Mutating a nanobody against a bacterial tetraphosphatase

The target is the asymmetrical bis(5'-nucleosyl)-tetraphosphatase from Planctomycetia, a type of enzyme that cleaves dinucleoside tetraphosphates. The site spans several strands and the neighbouring loops and helices, mixing hydrophobic side chains with charged ones.

Target sequence: MAKHPIARSCGVLVLRDKLSQKKKTVAREFLLMRHKDRWDLPKGHVDLGETDHDCAMRELWEETGIERDDIAIDPTFRWETRYDVKWDGKPVEKTLVIFLGLLTREVKIKPTEHAGFEWFPWNPPHAVQKQTIDALLAAAEKHLAAQ

Starting nanobody: QVQLVESGGGLVQAGGSLRLSCAASGNIRSILEMGWYRQTPGSQRELVATIGLNYRGGAGNTNYVDSVKGRFTISGDNAKNTVYLQMSSLKPEDTAVYYCNLLKALLFTLRVADYWGQGTQVTVSS

This is the structural model for those sequences.
């Protein structure tokens, strides 16, 4: 493989909307998966020949049980970041691509590789986890507000 | 772009039963809730029953106004995008125009769109 980019992961920031008490607006939440003592997104490595979108949807299904028919992906949102990880003691650059999805049906989350999950209230500005999550949430907030 | 087609109203004697149906069509992705409201002349529409629709679970959460609990049952058929109101032990005070209501999310906004049927008359004679 070329040295840069060496690894690519794709995932989804999953939103759900529930009817507010007055039924004129929705109360929005976002999904985070529990990984030991940190939060993570449903995501994983791109397989050979797989598009970023297909990777994100496959990993979403594998890690949560959410199917393509359960969720609408915003075609105008794509968040990308790069960070170093260690592989055989050497820094390796990893690219992470996150799409934005909104559940269109009620689903039961079925974690597979994570210890659990939680739905967080969408109430920006967010200070959940500085590494990755807060920047993603700020980008999604800006995107959603511009619509 | 959402159409609601109501049926099942009519004239019935007190103590009788009716089953109302409401079929939804059009742009019905992201339904949050469907329900039935009723209205008599000179009054505001009042809630009768609501049901949250689930993709895979069938029945959703239901809610009823106190005056119909134990007598009316709301149910849904997700395959047909249809909700039903089974009305039993009908009383003259149940006489009203019954309206189907559908609430859906406007995707990626924070707003809810609501849609109403044309209404179906239910008349309960003593």
């Amino acid at each position: 493989m070329a040295k840069h980019p060496i690894a690519r992961s794709c995932g989804v920031l999953v939103l759900r909307d529930k009817l507010s008490q007055k039924k004129k607006t929705v109360a929005r939440e976002f999904l985070l998966m529990r990984h030991k003592d940190r939060w993570d997104l449903p995501k994983g490595h791109v397989d050979l020949g797989e598009t970023d979108h297909d990777c994100a949807m496959r990993e979403l299904w594998e890690e949560t049980g959410i199917e393509r028919d359960d969720i609408a992906i915003d075609p105008t949102f794509r968040w990308e970041t790069r960070y170093d990880v260690k592989w055989d003691g050497k820094p390796v650059e990893k690219t992470l691509v996150i799409f934005l999805g909104l559940l269109t049906r009620e689903v039961k989350i079925k974690p597979t590789e994570h210890a659990g999950f939680e739905w967080f209230p969408w109430n920006p500005p967010h200070a959940v986890q500085k590494q990755t999550i807060d920047a993603l949430l700020a980008a999604a907030e800006k995107h959603l507000a511009a619509q | 772009q959402v159409q609601l087609v109501e049926s099942g109203g009519g004239l019935v004697q007190a103590g009788g039963s009716l089953r109302l149906s409401c079929a939804a069509s059009g742009n019905i992705r992201s339904i949050l809730e469907m329900g039935w409201y009723r209205q008599t002349p000179g009054s505001q529409r009042e809630l009768v029953a609501t049901i949250g629709l689930n993709y895979r679970g069938g029945a959703g959460n239901t809610n009823y106004v106190d005056s119909v609990k134990g007598r009316f049952t709301i149910s849904g058929d997700n395959a047909k995008n249809t909700v039903y109101l089974q009305m039993s032990s009908l009383k003259p005070e149940d006489t009203a125009v019954y309206y189907c209501n559908l609430l859906k999310a406007l995707l990626f906004t924070l707003r809810v769109a609501d849609y109403w049927g044309q209404g179906t008359q239910v008349t309960v004679s003593s």

Residues are numbered sequentially along each chain, with no antibody numbering scheme. All structures and outcomes here come from computation, and none has been measured in an assay. Each mutant is built on and compared with the best design so far, called the parent.

Once p.Phe108Tyr is made in CDR3, the binder is predicted to grip the target far more loosely than the parent does. Phe108 lies in a largely hydrophobic patch formed by the target's Ala72, Ile73, Asp74, Leu100, Gly101, Leu102 and Leu144. With tyrosine, no reliable complex emerges. The added hydroxyl may be costly to bury without a hydrogen-bond partner.

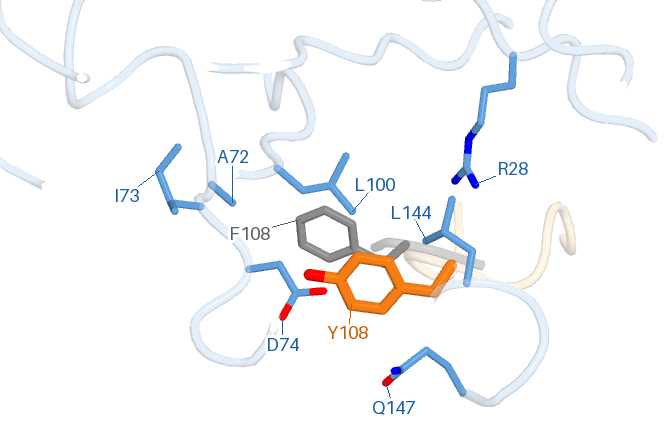
The p.Phe108Tyr mutation near the target's Ala72, Leu100 and Leu144, with the old side chain gray, the new one orange and target residues blue. Here and below, any dashes link polar atoms that lie close in one sampled model; some don't hold up in repeat predictions, and the text doesn't count them.

At the same position, p.Phe108Trp improves predicted engagement. Tryptophan keeps the old contacts except for the target's Ile73, and the binder's Arg56 now presses against the target's Asp70. The broader ring probably covers the hydrophobic patch better. This mutant becomes the parent.

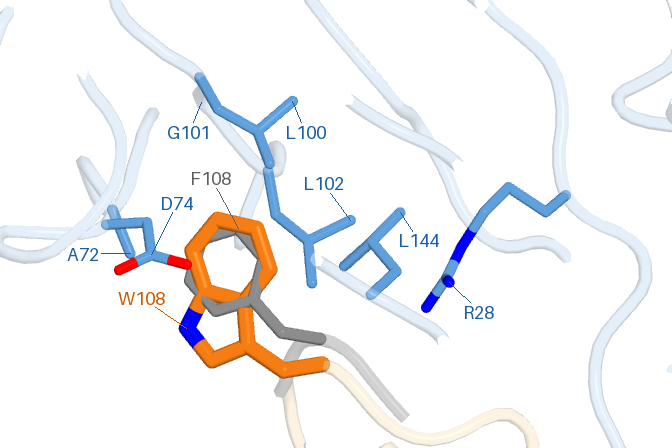
The p.Phe108Trp mutation with the target's Ala72, Leu100, Leu102 and Leu144.

In the CDR1 mutant p.Glu33Ile, the modelled hold is stronger. Glutamate touched the target's Leu19 and formed a salt bridge with its Lys23. Isoleucine gives up the bridge and rests against Leu19 and Gln21. The binder's Ile31 gains contacts with the target's Leu19 and Arg105, and framework Tyr37 hydrogen-bonds to Gln21, while a few other contacts drop away. A nonpolar neighbour for Leu19 seems worth more than the charge pair, and Ile33 is carried forward.

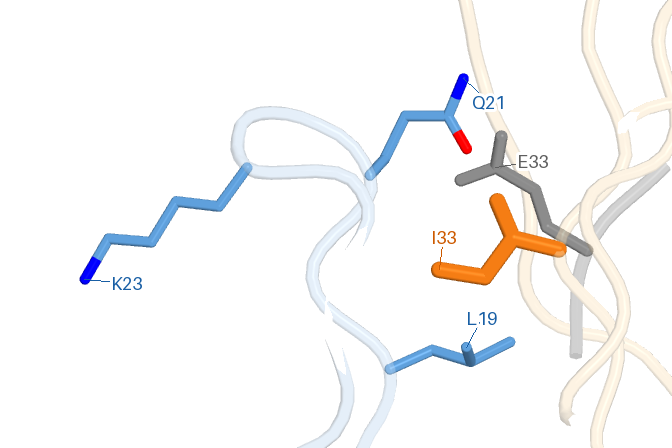
The p.Glu33Ile mutation with the target's Leu19, Gln21 and Lys23.

With p.Ile33Phe and the CDR3 mutation p.Asn101Asp together, the predicted grip is far looser. In the parent, both residues meet the target's Gln21, Ile33 by packing and Asn101 through a hydrogen bond. The mutant has no dependable binding geometry. Phenylalanine could crowd this spot, or aspartate could bring an unwelcome charge, but the pair cannot tell us which.

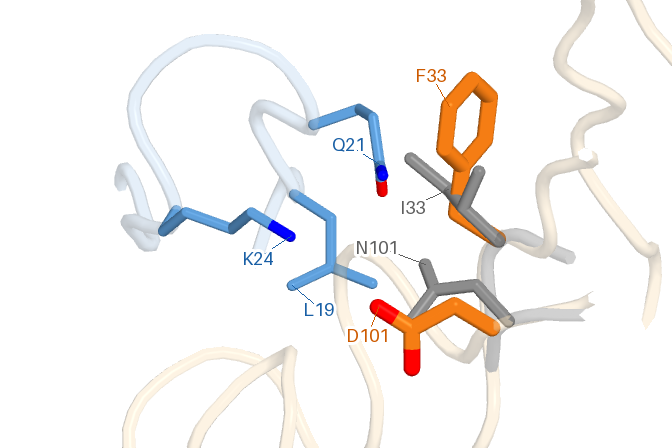
The p.Ile33Phe and p.Asn101Asp mutations laid onto the parent's pose, with the target's Leu19, Gln21 and Lys24.

The effect of p.Leu103Tyr, in CDR3, is a reduction in computed engagement. Leucine sits against the target's Leu19, Gln21 and Lys24. Tyrosine still touches Leu19 and Lys24 and adds hydrogen bonds to the backbone of Ser20 and Gln21. However, the binder's Tyr37 and Asn101 lose their bonds to Gln21, and its Val112 leaves Leu19. The bigger ring appears to gain contacts at its neighbours' expense.

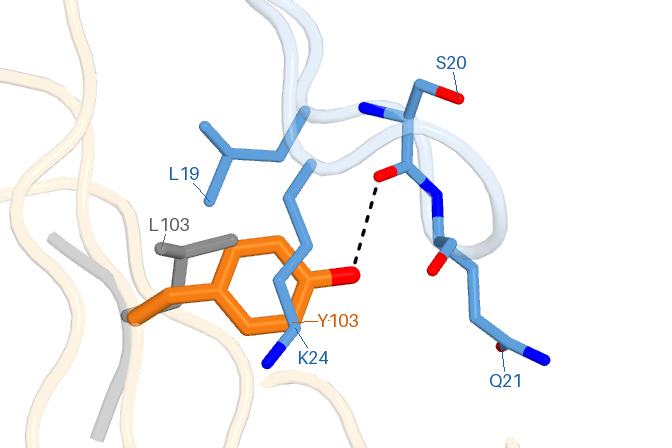
The p.Leu103Tyr mutation with the target's Leu19, Ser20, Gln21 and Lys24.

In the p.Asn101Gly mutant, the predicted hold is much weaker. Glycine removes the side chain that bonded to the target's Gln21, and the complex can no longer be modelled with confidence. The bond may be only part of the story, since a flexible glycine at the base of CDR3 could unsettle the whole loop.

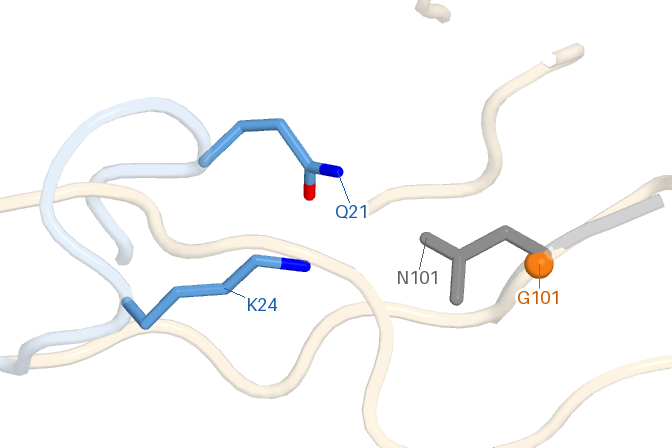
The p.Asn101Gly mutation laid onto the parent's pose, with the target's Gln21 and Lys24.

Once p.Trp108Tyr is made, the binder is expected to grip far more loosely. Tryptophan's contacts around the target's Leu100, Leu102 and Leu144 give way to an uncertain placement. Since both phenylalanine and tryptophan fit here, the hydroxyl is a likelier culprit than ring size.

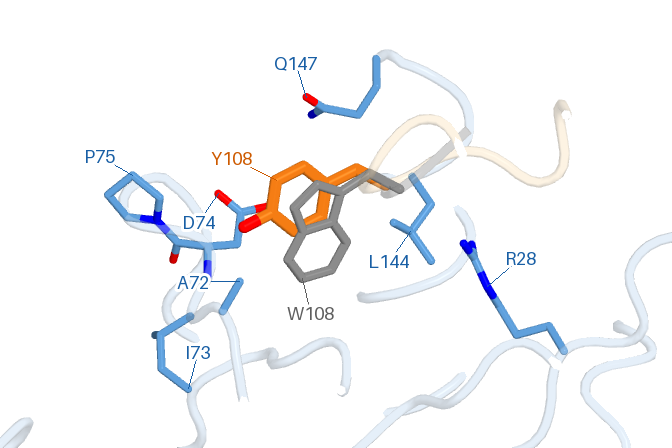
The p.Trp108Tyr mutation with the target's Ala72, Ile73, Asp74 and Leu144.

Engagement after p.Arg29Asn, in CDR1, is computed to be comparable to the parent's. Arginine hydrogen-bonds to the backbone of the target's Ile71 and leans on Thr104, whereas asparagine only grazes Thr104. Those contacts apparently contribute little, and the parent keeps Arg29.

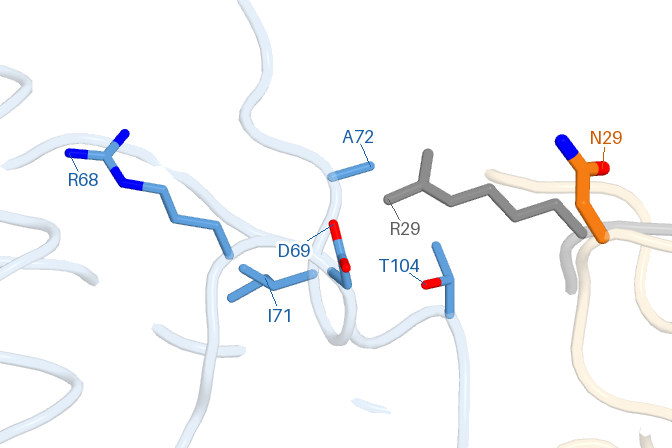
The p.Arg29Asn mutation with the target's Ile71, Ala72 and Thr104.

In the CDR3 mutant p.Leu107Arg, the modelled hold is far weaker. Leucine nestles against the target's Leu102 and Thr104, but arginine leaves both for Ala72. In CDR1, Arg29 loses its contacts and Ile31 parts from the target's Leu19. Small gains at the binder's Trp108 and Thr109 do not compensate. A long, charged side chain seems ill suited to covering Leu102.

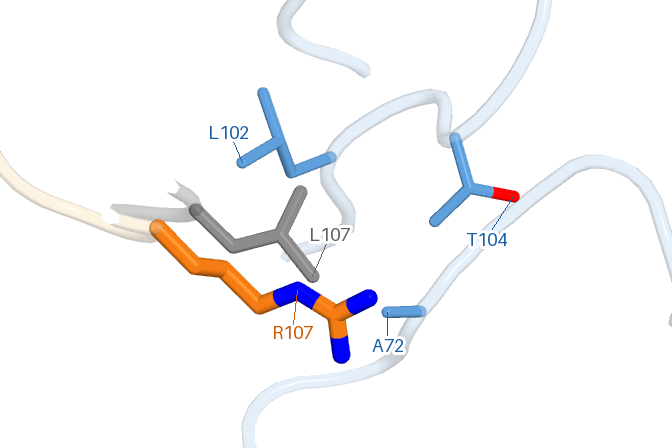
The p.Leu107Arg mutation with the target's Ala72, Leu102 and Thr104.

Once p.Tyr55Asn in CDR2 is combined with p.Asp114Phe in CDR3, the predicted grip is much looser. The parent's Tyr55 lies against the target's Glu106, and its Asp114 forms a salt bridge with the target's Lys24. The mutant yields no trustworthy pose. Losing the charge pair is a plausible cause, though the two mutations cannot be separated here.

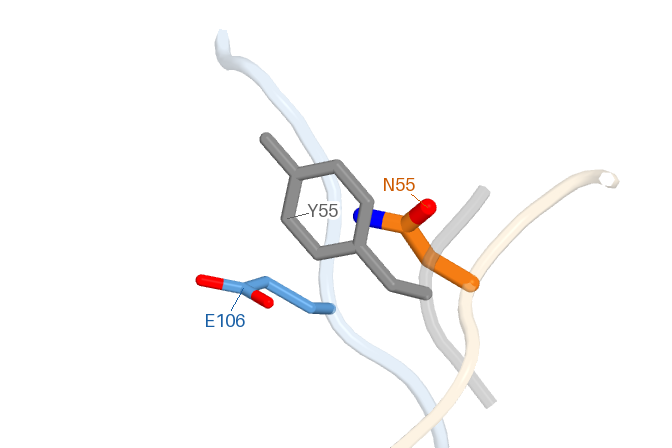
The p.Tyr55Asn mutation with the target's Glu106.

The CDR3 mutation p.Arg111Leu reduces predicted engagement. Both side chains only brush the target's Val26, so the direct contacts do not explain the result. Nearby, the binder's Trp108 loses the target's Leu144 and Leu110 loses Val26, while Thr109 regains a backbone hydrogen bond to Arg28. The loop may have shifted slightly.

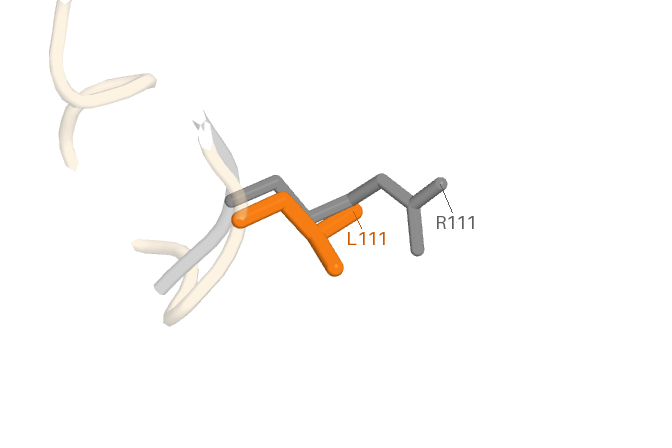
The p.Arg111Leu mutation, with no target residue close enough to be drawn.

In the mutant carrying p.Ile31Phe in CDR1 and p.Val112Asn in CDR3, the computed hold is far weaker. Ile31 touches the target's Leu19, Thr104, Arg105 and Glu106, and Val112 touches its Leu19, Lys24 and Thr25. With both replaced, the binder finds no convincing position. Extra bulk on one side of Leu19 or polarity on the other could be responsible.

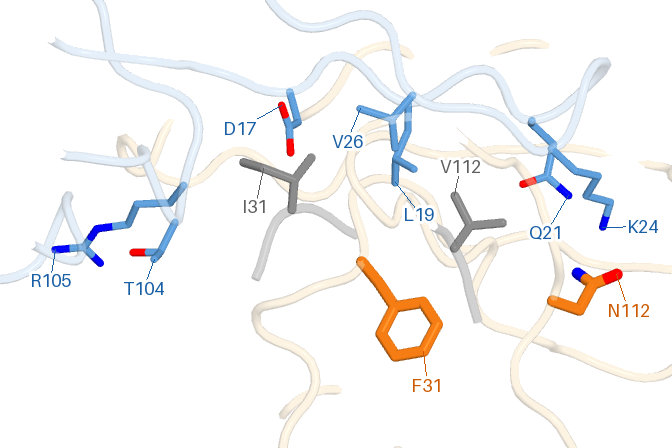
The p.Ile31Phe and p.Val112Asn mutations laid onto the parent's pose, with the target's Leu19, Lys24, Thr104 and Arg105.

With p.Arg29Tyr and the CDR3 mutation p.Leu110Lys, the binder is predicted to grip more loosely. Tyrosine loses the bond to the target's Ile71 and scarcely reaches Thr104. Lysine keeps leucine's contacts with the target's Val26 and Arg28, but puts a positive charge beside that arginine. Because asparagine was tolerated at 29, suspicion leans toward the lysine, although tyrosine could carry its own cost.

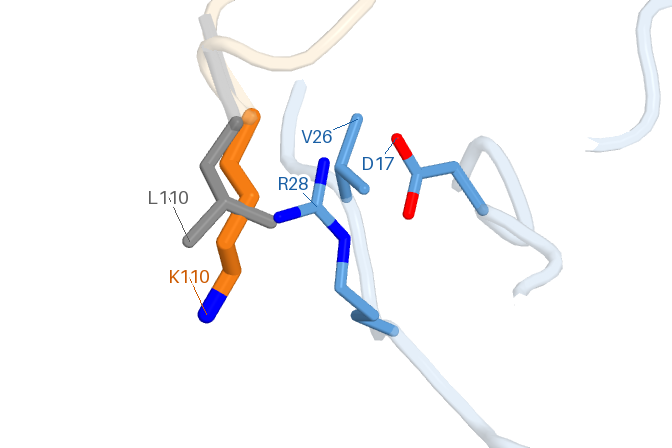
The p.Leu110Lys mutation with the target's Asp17, Val26 and Arg28.

Together, the CDR3 mutations p.Lys104Val and p.Asp114Glu improve modelled engagement. Position 104 hardly meets the target's Leu19 before or after. Glu114 keeps the salt bridge to the target's Lys24 and now also packs against it, and the binder's Asn54 gains a hydrogen bond to the backbone of the target's Thr104. Glutamate's extra reach may help, but neither mutation is tested alone. The binder's Leu103 leaves Leu19 and its Asn101 loses the bond to Gln21, which suggests that glycine at 101 cost more than that bond. Both mutations join the parent.

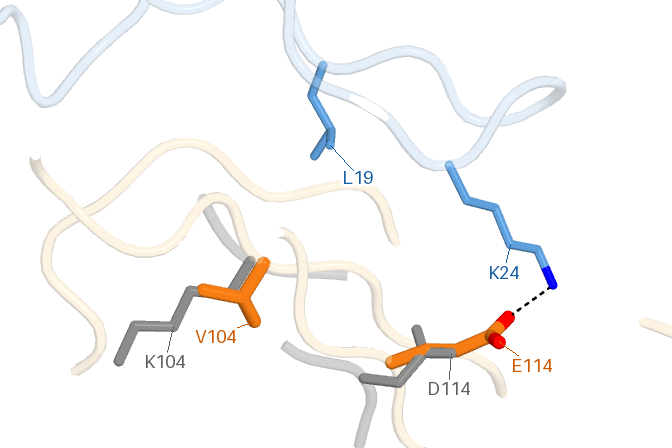
The p.Asp114Glu and p.Lys104Val mutations with the target's Leu19 and Lys24.

In the p.Leu107His mutant, the predicted hold is much weaker. Leucine's packing against the target's Leu102 and Thr104 dwindles to glancing contact with Ala72 and Leu102. The binder's Trp108 loses Ala72, Ile31 loses Leu19, and Asn54 loses its bond to Thr104. As with arginine, a polar side chain seems a poor substitute here.

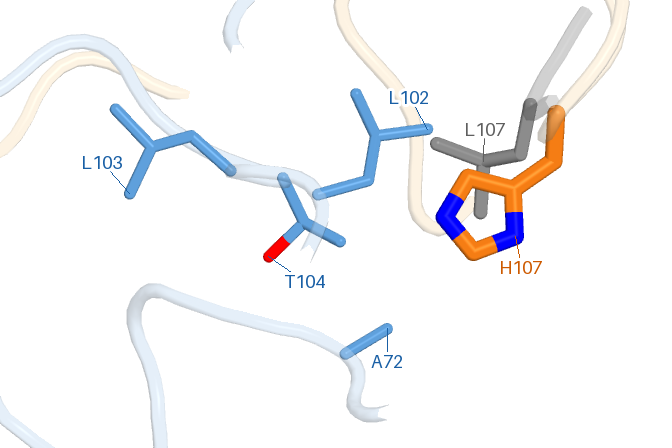
The p.Leu107His mutation with the target's Ala72, Leu102 and Thr104.

Once p.Tyr55Ile is made, the binder is expected to grip about as tightly as the parent does. Isoleucine meets the target's Glu106 as tyrosine did, and the binder's Arg56 adds contact with the target's Arg105. An aromatic ring seems unnecessary here, but with no clear gain the parent stays.

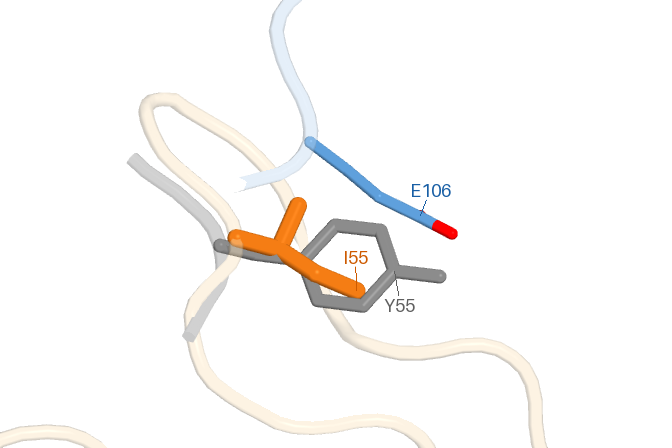
The p.Tyr55Ile mutation with the target's Glu106.

In CDR2, p.Asn54His sharply reduces computed engagement. Asparagine bonds to the backbone of the target's Thr104, rests on Arg105 and shares a main-chain hydrogen bond with Glu106. Histidine keeps the first two contacts but loses the third. The binder's Arg29 and Ile31 also lose contacts, despite gains elsewhere. The larger ring probably disturbs the close fit between the two backbones.

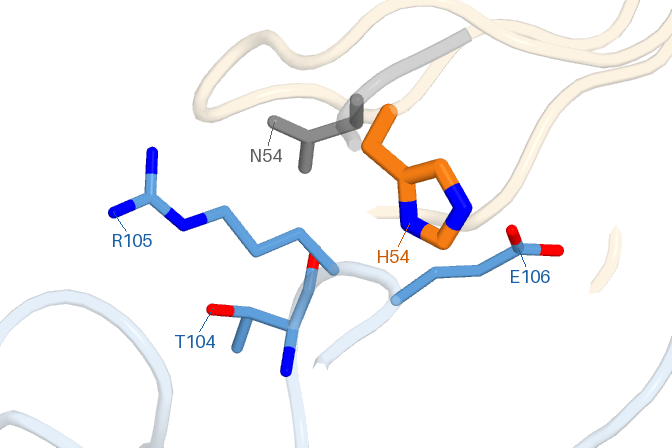
The p.Asn54His mutation with the target's Thr104, Arg105 and Glu106.

In the CDR1 mutant p.Leu32Ala, the predicted hold is essentially unchanged. Both residues just skim the target's Leu19. The binder's Arg29 loses its contacts and Asn54 its bond to the target's Thr104, while Leu103 returns to Leu19. These shifts appear to matter little overall, and the parent is kept.

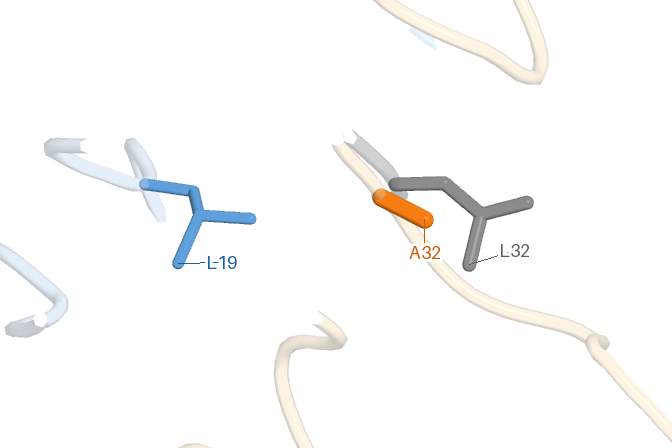
The p.Leu32Ala mutation with the target's Leu19.

The best design overall carries p.Glu33Ile, p.Lys104Val, p.Phe108Trp and p.Asp114Glu. It is predicted to bind far better than the starting nanobody, with a confidently modelled interface.

Final nanobody: QVQLVESGGGLVQAGGSLRLSCAASGNIRSILIMGWYRQTPGSQRELVATIGLNYRGGAGNTNYVDSVKGRFTISGDNAKNTVYLQMSSLKPEDTAVYYCNLLVALLWTLRVAEYWGQGTQVTVSS

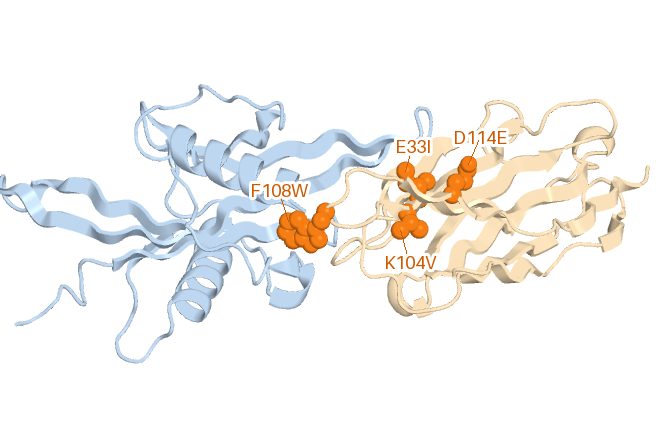
The whole final complex, with the target pale blue, the binder pale orange and side chains that differ from the start as orange spheres.

The predictions favor a hydrophobic CDR3 anchor, with the binder's Trp108 on the patch around the target's Leu100, Leu102 and Leu144, and Leu107 beside it. They disfavor tyrosine at 108 and arginine or histidine at 107. Around the target's Leu19 and Gln21, they favor aliphatic side chains: isoleucine at binder position 33 and leucine rather than tyrosine at 103. Paired mutations suggest, less firmly, keeping the binder's Ile31, Leu110 and Val112, and an acidic residue at 114 facing the target's Lys24.

In CDR2, the predictions favor compact Asn54 over histidine against the target's backbone from Thr104 to Glu106. The binder's Arg56 forms salt bridges with the target's Glu67 and Asp70, though its importance is untested. The binder's Asn101 and Arg111 look worth keeping despite little direct contact, while positions 29, 32 and 55 each accept a smaller side chain with no clear change in predicted binding.